# Designing a minibinder against a bacteriocin immunity protein

The target is a bacteriocin immunity protein from Eubacteriales.

Target sequence: MNNSTWKSDPRLHAMDASKIALLASFADELASTPENERMRAFLNLNQKLQKESISFSADEKELLFDVLCESLSPPERQKAEMIRRLAGRLR

Starting binder: SEEEEEELKIIFIPILFIVFAIQELKEAAESGEEISPEEIREIERFIKNSIRNFAPYASPDVLKEVNEQVDKLFRKLYKKGEEEEDEEEEEE

Predicted starting complex, target first:
Amino acid sequence: MNNSTWKSDPRLHAMDASKIALLASFADELASTPENERMRAFLNLNQKLQKESISFSADEKELLFDVLCESLSPPERQKAEMIRRLAGRLR
Amino acid sequence: SEEEEEELKIIFIPILFIVFAIQELKEAAESGEEISPEEIREIERFIKNSIRNFAPYASPDVLKEVNEQVDKLFRKLYKKGEEEEDEEEEEE
């Protein structure tokens, strides 16, 4: 439900619709997967990006972070920001 | 349940950005951008520590498979760096 709200955020119009569909599919996979198998979605997403040569620009990653994290509670947002900060060490 | 849906949000975003970090590292290596082995190791450690925090969302077998795929990915990244610095580091 909360993930569905991000799909219609007008800021995402700057991003390719196929990339939005990919992320929506990833979110649907998590929702339909048993709790102890959800990390398999990581394997599937990573593999699909490689196979289809899909990449997200730095601007697209920042846009997604802003959109997705707006709906998080403050504690969850802090966790996500920590991950983003560490991942962004690649410049 | 509602708690389950909230946990899906919590896992969705971190997994996505771990994947983004992996992609960014691969793209930098493919473009010929020089990334120090130290930086690569720091990112690898960050990703592995993040994955460890997802233990509730992975059976032991799934977690092992995830870690193996991450190891394979970083081995490829180190191998690409080795090929460029293989016995000859003059192009760096």

Every structure and binding effect described here is computed, not measured.

## 1. K26R+F46D+R75K

Binder Lys26 touches target Gln50, Phe46 lies against target Ile83, Leu86 and Ala87, and Arg75 has no steady partner. Which binds more strongly, this candidate or the template (the best design so far)?

The candidate is predicted to, and becomes the template. Arg26 keeps Gln50 and Lys75 stays unengaged. Asp46 retains Leu86 and forms a salt bridge with target Arg89, a plausible but unisolated source of the gain.

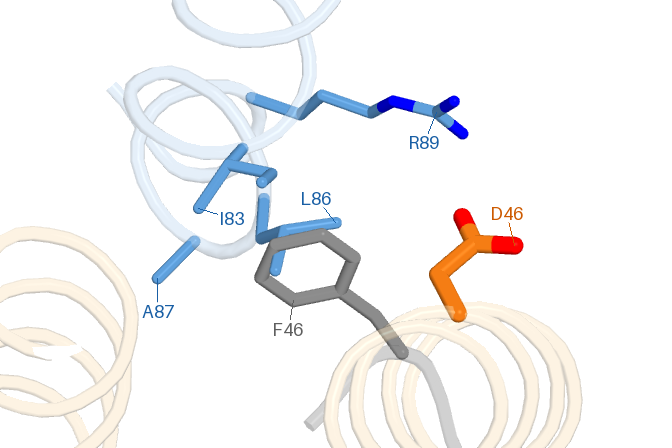
F46D near target Ile83, Leu86, Ala87 and Arg89, with the old side chain gray, the new orange and the target blue. In every panel, a dashed line is a polar contact in that particular model; the text goes by what most predictions agree on, which may be fewer bonds.

## 2. P14T+L16F

In the binder's first helix, Pro14 touches target Ile83, and Leu16 meets target Leu23 and Phe26. Should we expect these substitutions to help?

No, expect a decline. Thr14 keeps Ile83, while Phe16 additionally reaches target Leu45 and Phe56. Binder Phe17 loses target Leu64, so the added bulk may disturb neighboring packing.

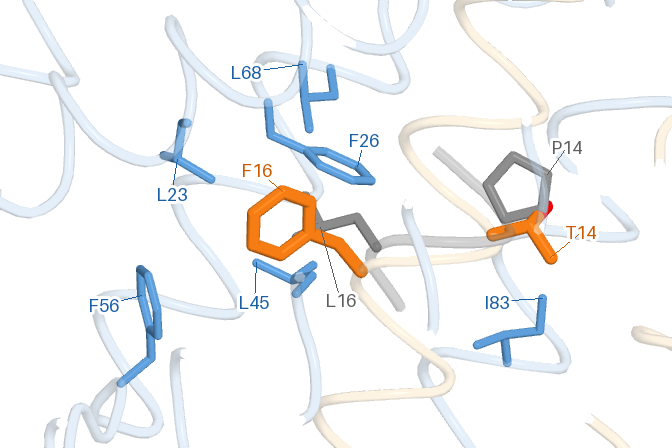
P14T+L16F with target Leu23, Phe26, Leu45, Phe56 and Ile83.

## 3. F17M+F54Y

Binder Phe17 rests on target Leu64 and Phe65, and Phe54 on target Met39. Does this candidate hold on more tightly?

Seemingly not; its predicted grip loosens. Tyr54 keeps Met39, while Met17 trades Leu64 for target Ile83. A flexible chain may fill this space less well than a ring.

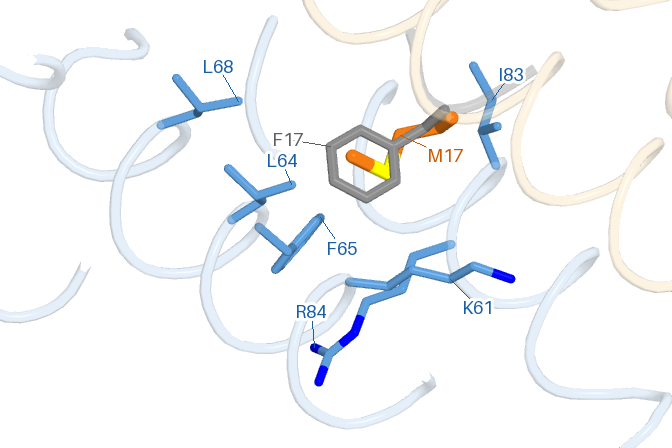
F17M with target Leu64, Phe65 and Ile83.

## 4. F20H+E65W

Binder Phe20 nestles against target Phe56, Lys61 and Leu64, while Glu65 pairs with target Arg40 and touches Leu43. Tighter or looser binding?

Far looser, by prediction, with no reliable pose to inspect. Putting polar histidine in a greasy site or removing the salt bridge could each be responsible.

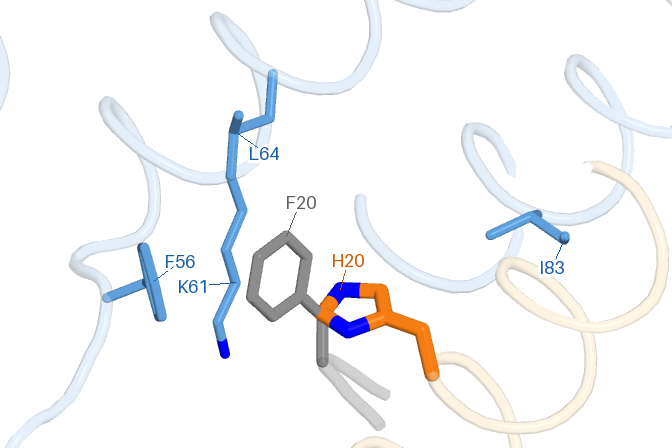
F20H with target Phe56, Lys61 and Leu64.

## 5. L16Y+Q69H

Binder Leu16 contacts target Leu23 and Phe26; Gln69 touches target Leu43 and hydrogen-bonds to Asn46. Does this candidate retain less affinity than the template?

Yes, far less is predicted, and its placement is uncertain. As in candidate 2, a ring at position 16 may be too bulky, though His69 could also be the cause.

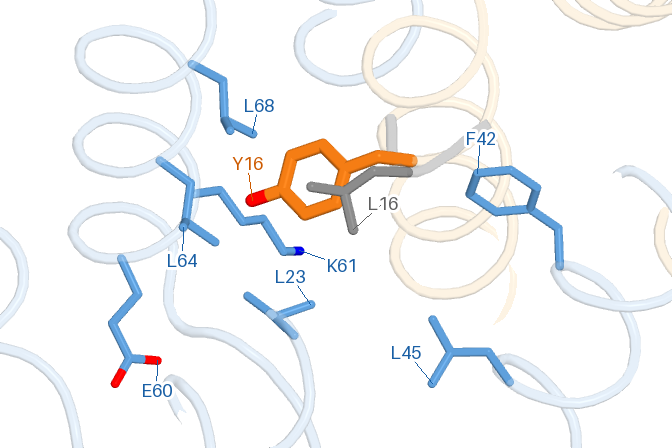
L16Y with target Leu23, Phe42, Leu45 and Leu64.

## 6. P14L+I15V

Binder Pro14 touches target Ile83, and Ile15 lies against target Phe26, Met39 and Phe42. If we make these substitutions, does binding go down?

Yes, predicted binding drops. Leu14 adds target Lys79 and Ala80, but Val15 loses Met39, suggesting that valine is too short.

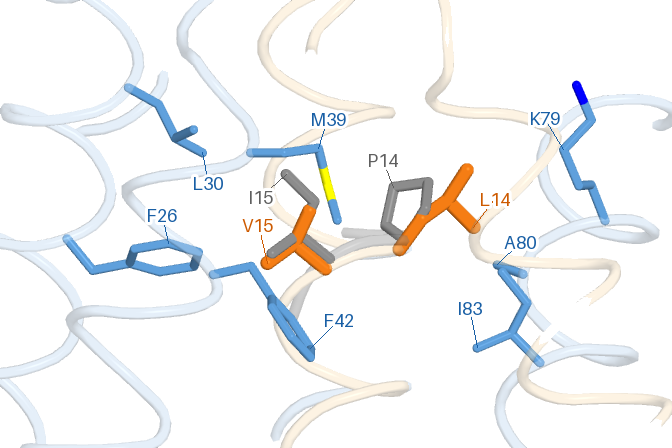
P14L+I15V with target Phe26, Met39, Phe42, Lys79, Ala80 and Ile83.

## 7. F17Y+A58H

Binder Phe17 contacts target Leu64 and Phe65; loop residue Ala58 touches target Met39 and shares a backbone hydrogen bond with Asn36. Which binds more strongly, candidate or template?

The template, in the prediction. His58 spreads along target Asn36 to Met39, while Tyr17 abandons its partners for target Ile83, Leu86 and Ala87. Its hydroxyl may suit the original hydrophobic site poorly.

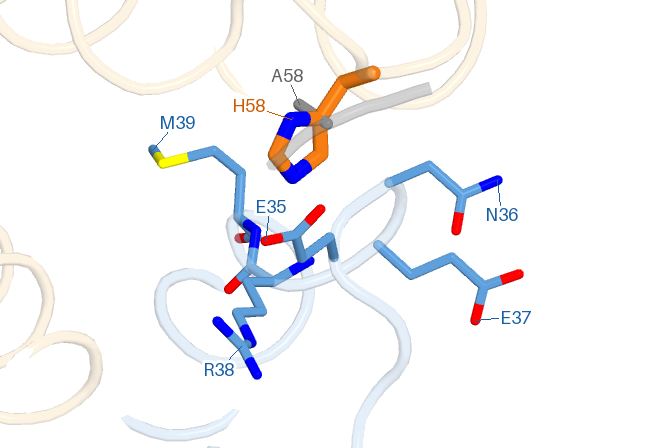
A58H with target Asn36, Glu37, Arg38 and Met39.

## 8. P14L+I15M

Again, binder Pro14 starts against target Ile83, and Ile15 against target Phe26, Met39 and Phe42. Should we expect improvement?

Yes, improvement is expected, and this becomes the template. Leu14 again adds target Lys79 and Ala80, while Met15 keeps isoleucine's partners. Only position 15 differs from candidate 6, so methionine outperforms valine, probably by reaching Met39.

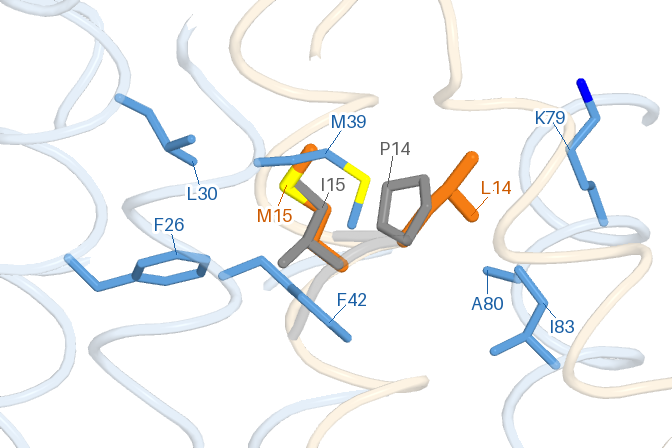
P14L+I15M with target Phe26, Met39, Phe42, Lys79, Ala80 and Ile83.

## 9. L8A+I22F+S59A

Binder Leu8 covers target Leu30, Ala31 and Arg38, Ile22 grazes target Phe42 and Asn46, and Ser59 bonds backbone to backbone with target Asn36. Does this candidate grip more tightly?

Seemingly not; the modelled hold weakens. Phe22 makes firmer contact and Ala59 keeps the backbone bond, but Ala8 hardly reaches its partners. That lost packing may outweigh the gain.

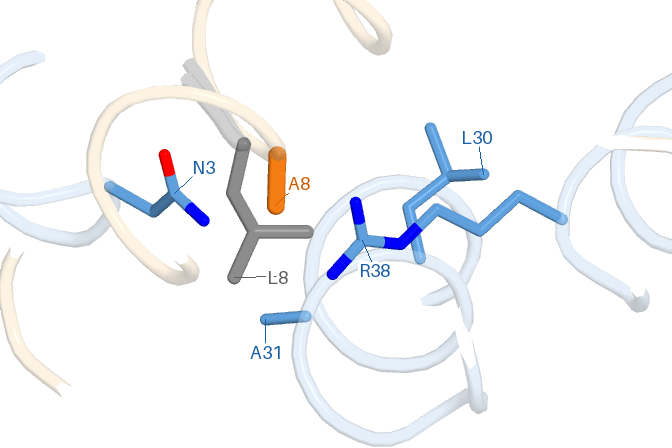
L8A with target Leu30, Ala31 and Arg38.

## 10. I22T+I51V

Binder Ile22 brushes target Phe42 and Asn46, and Ile51 contacts target Met39. Tighter or looser?

Much looser, as computed. Thr22 only grazes Asn46, Val51 only grazes Met39, and binder Leu14 loses target Lys79 and Ala80. The smaller side chains may undermine the binder's own packing, but the contacts hardly explain so large a drop.

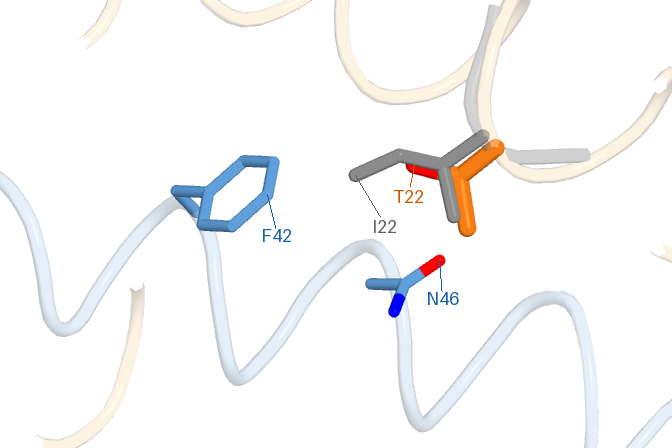
I22T with target Phe42 and Asn46.

## 11. Y57N+S59D

In the binder's loop, Tyr57 lies against target Glu35 and Arg38 and forms backbone hydrogen bonds with Arg38 and Met39. Binder Ser59 bonds to target Asn36. Does this candidate retain less affinity?

Yes, less is predicted. Asn57 loses the packing and backbone bonds. Asp59 keeps its bond but brings negative charge near target Glu37. Either could loosen the loop.

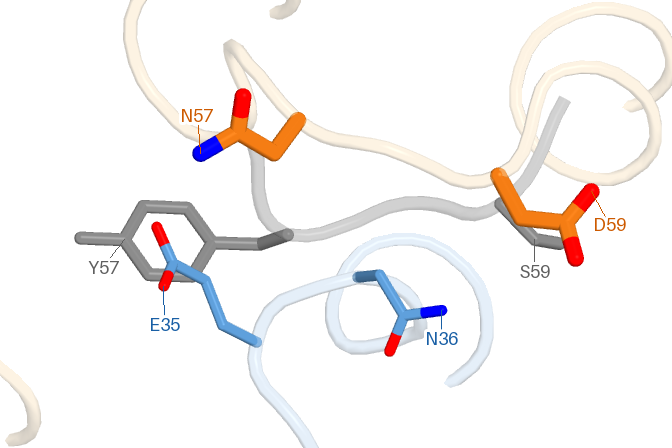
Y57N+S59D near target Glu35 and Asn36, with the old binder laid onto the new pose.

## 12. F12Y+D46H

Binder Phe12 sits among target Trp6, Phe26, Ala27, Leu30 and Leu68, while Asp46 touches target Leu86 and pairs with Arg89. Does binding go down?

Yes, computed binding falls. Tyr12 keeps its partners and hydrogen-bonds to the backbone of target Leu23, but His46 loses the salt bridge. That loss, or the cost of burying a hydroxyl, may be responsible.

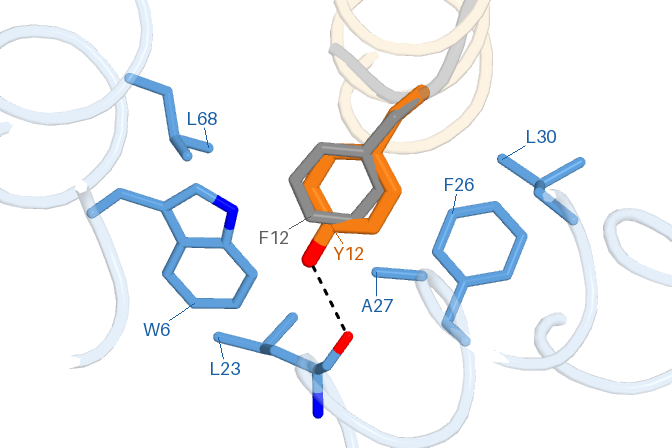
F12Y with target Trp6, Leu23, Phe26, Ala27, Leu30 and Leu68.

## 13. A21L+I35A

Binder Ala21 skims target Ile83, Leu86 and Ala87, and Ile35 touches target Leu90. How does this candidate rank against the template?

The template is predicted to bind more strongly. Leu21 settles against Leu86 and Ala87, but binder Ile47 and Leu25 lose those contacts, and Ala35 releases Leu90. The larger residue may simply displace its neighbors.

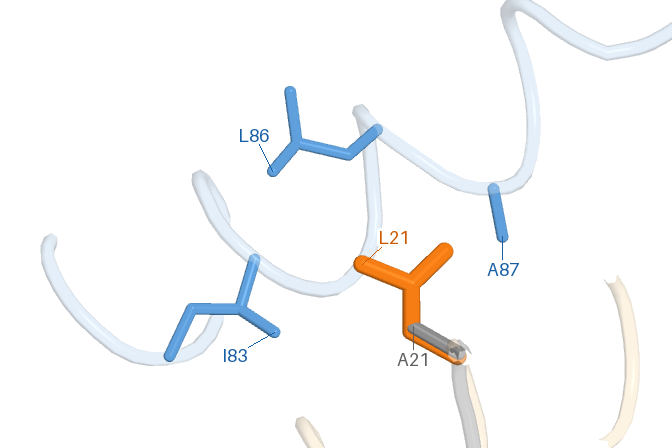
A21L with target Ile83, Leu86 and Ala87.

## 14. K9R+M15L

Binder Lys9 hydrogen-bonds to target Ser71, and Met15 contacts target Phe26, Met39 and Phe42. Should we expect the binder to improve?

Yes, a gain is expected, and the candidate becomes the template. Arg9 keeps the Ser71 bond. Leu15 gives up Phe26 but holds Met39 and Phe42, and binder Ile22 now presses against Phe42. Leucine may fit more neatly, though either substitution could deserve the credit.

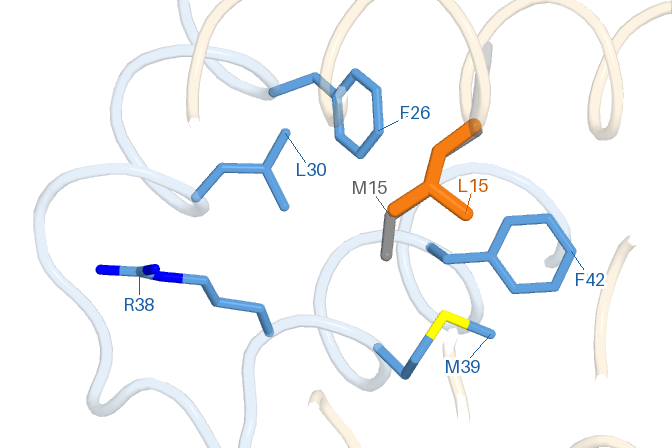
M15L with target Phe26, Met39 and Phe42.

## 15. Q23E+A55E

Binder Gln23 lightly touches target Leu49, Ile54, Ser55 and Phe56, while Ala55 has no steady partner. Does this candidate hold on more tightly?

Seemingly not; its predicted grip stays similar, so the template stands. Glu23 pairs with target Lys61 and bonds to the Phe56 backbone, and Glu55 stays unengaged. Binder Glu27 loses its bond to target Ser55, perhaps offsetting the gains.

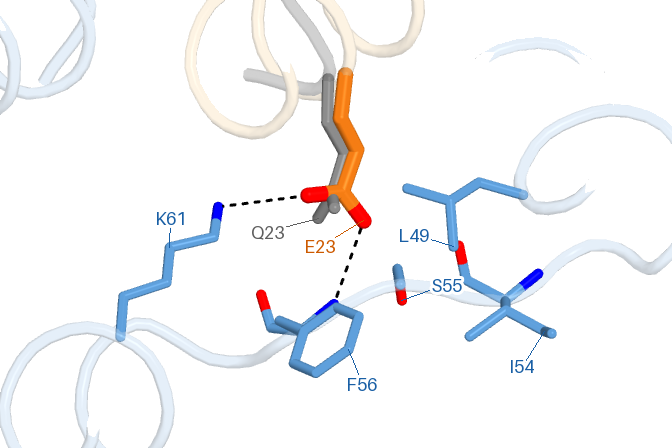
Q23E with target Ser55, Phe56 and Lys61.

## 16. E6R+E7R+E24K

Binder Glu6 has no steady partner, Glu7 sits near the like-charged target Glu35, and Glu24 touches target Ala87 and pairs with Lys61. Tighter or looser?

Far looser, the prediction says. The arginines only graze the target, and Lys24 turns toward target Leu90. Breaking the Lys61 salt bridge is a likely but unisolated cause.

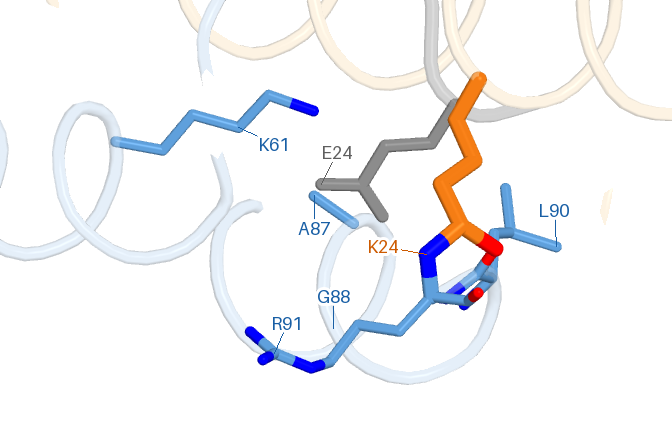
E24K with target Lys61, Ala87 and Leu90.

## What this target wants

The best design is candidate 14, predicted to bind far better than the start. It carries K9R+P14L+I15L+K26R+F46D+R75K.

Final binder: SEEEEEELRIIFILLLFIVFAIQELREAAESGEEISPEEIREIERDIKNSIRNFAPYASPDVLKEVNEQVDKLFKKLYKKGEEEEDEEEEEE

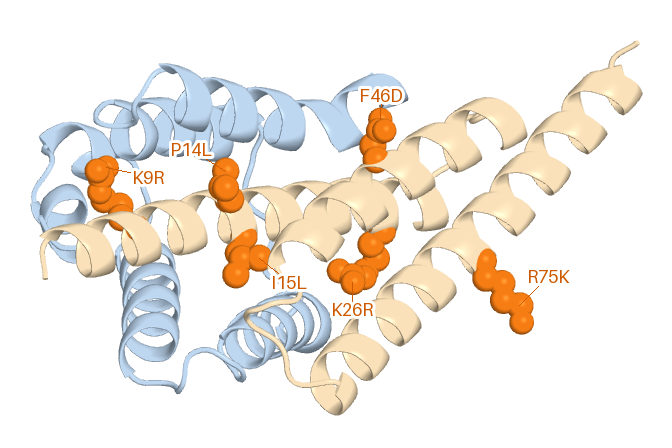
The final complex, target pale blue and binder pale orange, with changed side chains as orange spheres.

The predictions favor a hydrophobic face on the binder's first helix: phenylalanine at 12, 17 and 20, and leucine at 8, 14, 15 and 16. Position 15 appears to need enough length to reach target Met39.

Around that face, they favor binder Glu24, Asp46 and Glu65 opposite target Lys61, Arg89 and Arg40, with binder Tyr57 anchoring the loop beside target Arg38.

They disfavor rings at binder position 16, polar groups on the interface phenylalanines, extra bulk at 21, smaller residues at 8, 22, 35 or 51, and broken salt bridges. Because substitutions come in groups, these preferences are inferences, and added contacts alone do not ensure better predicted binding.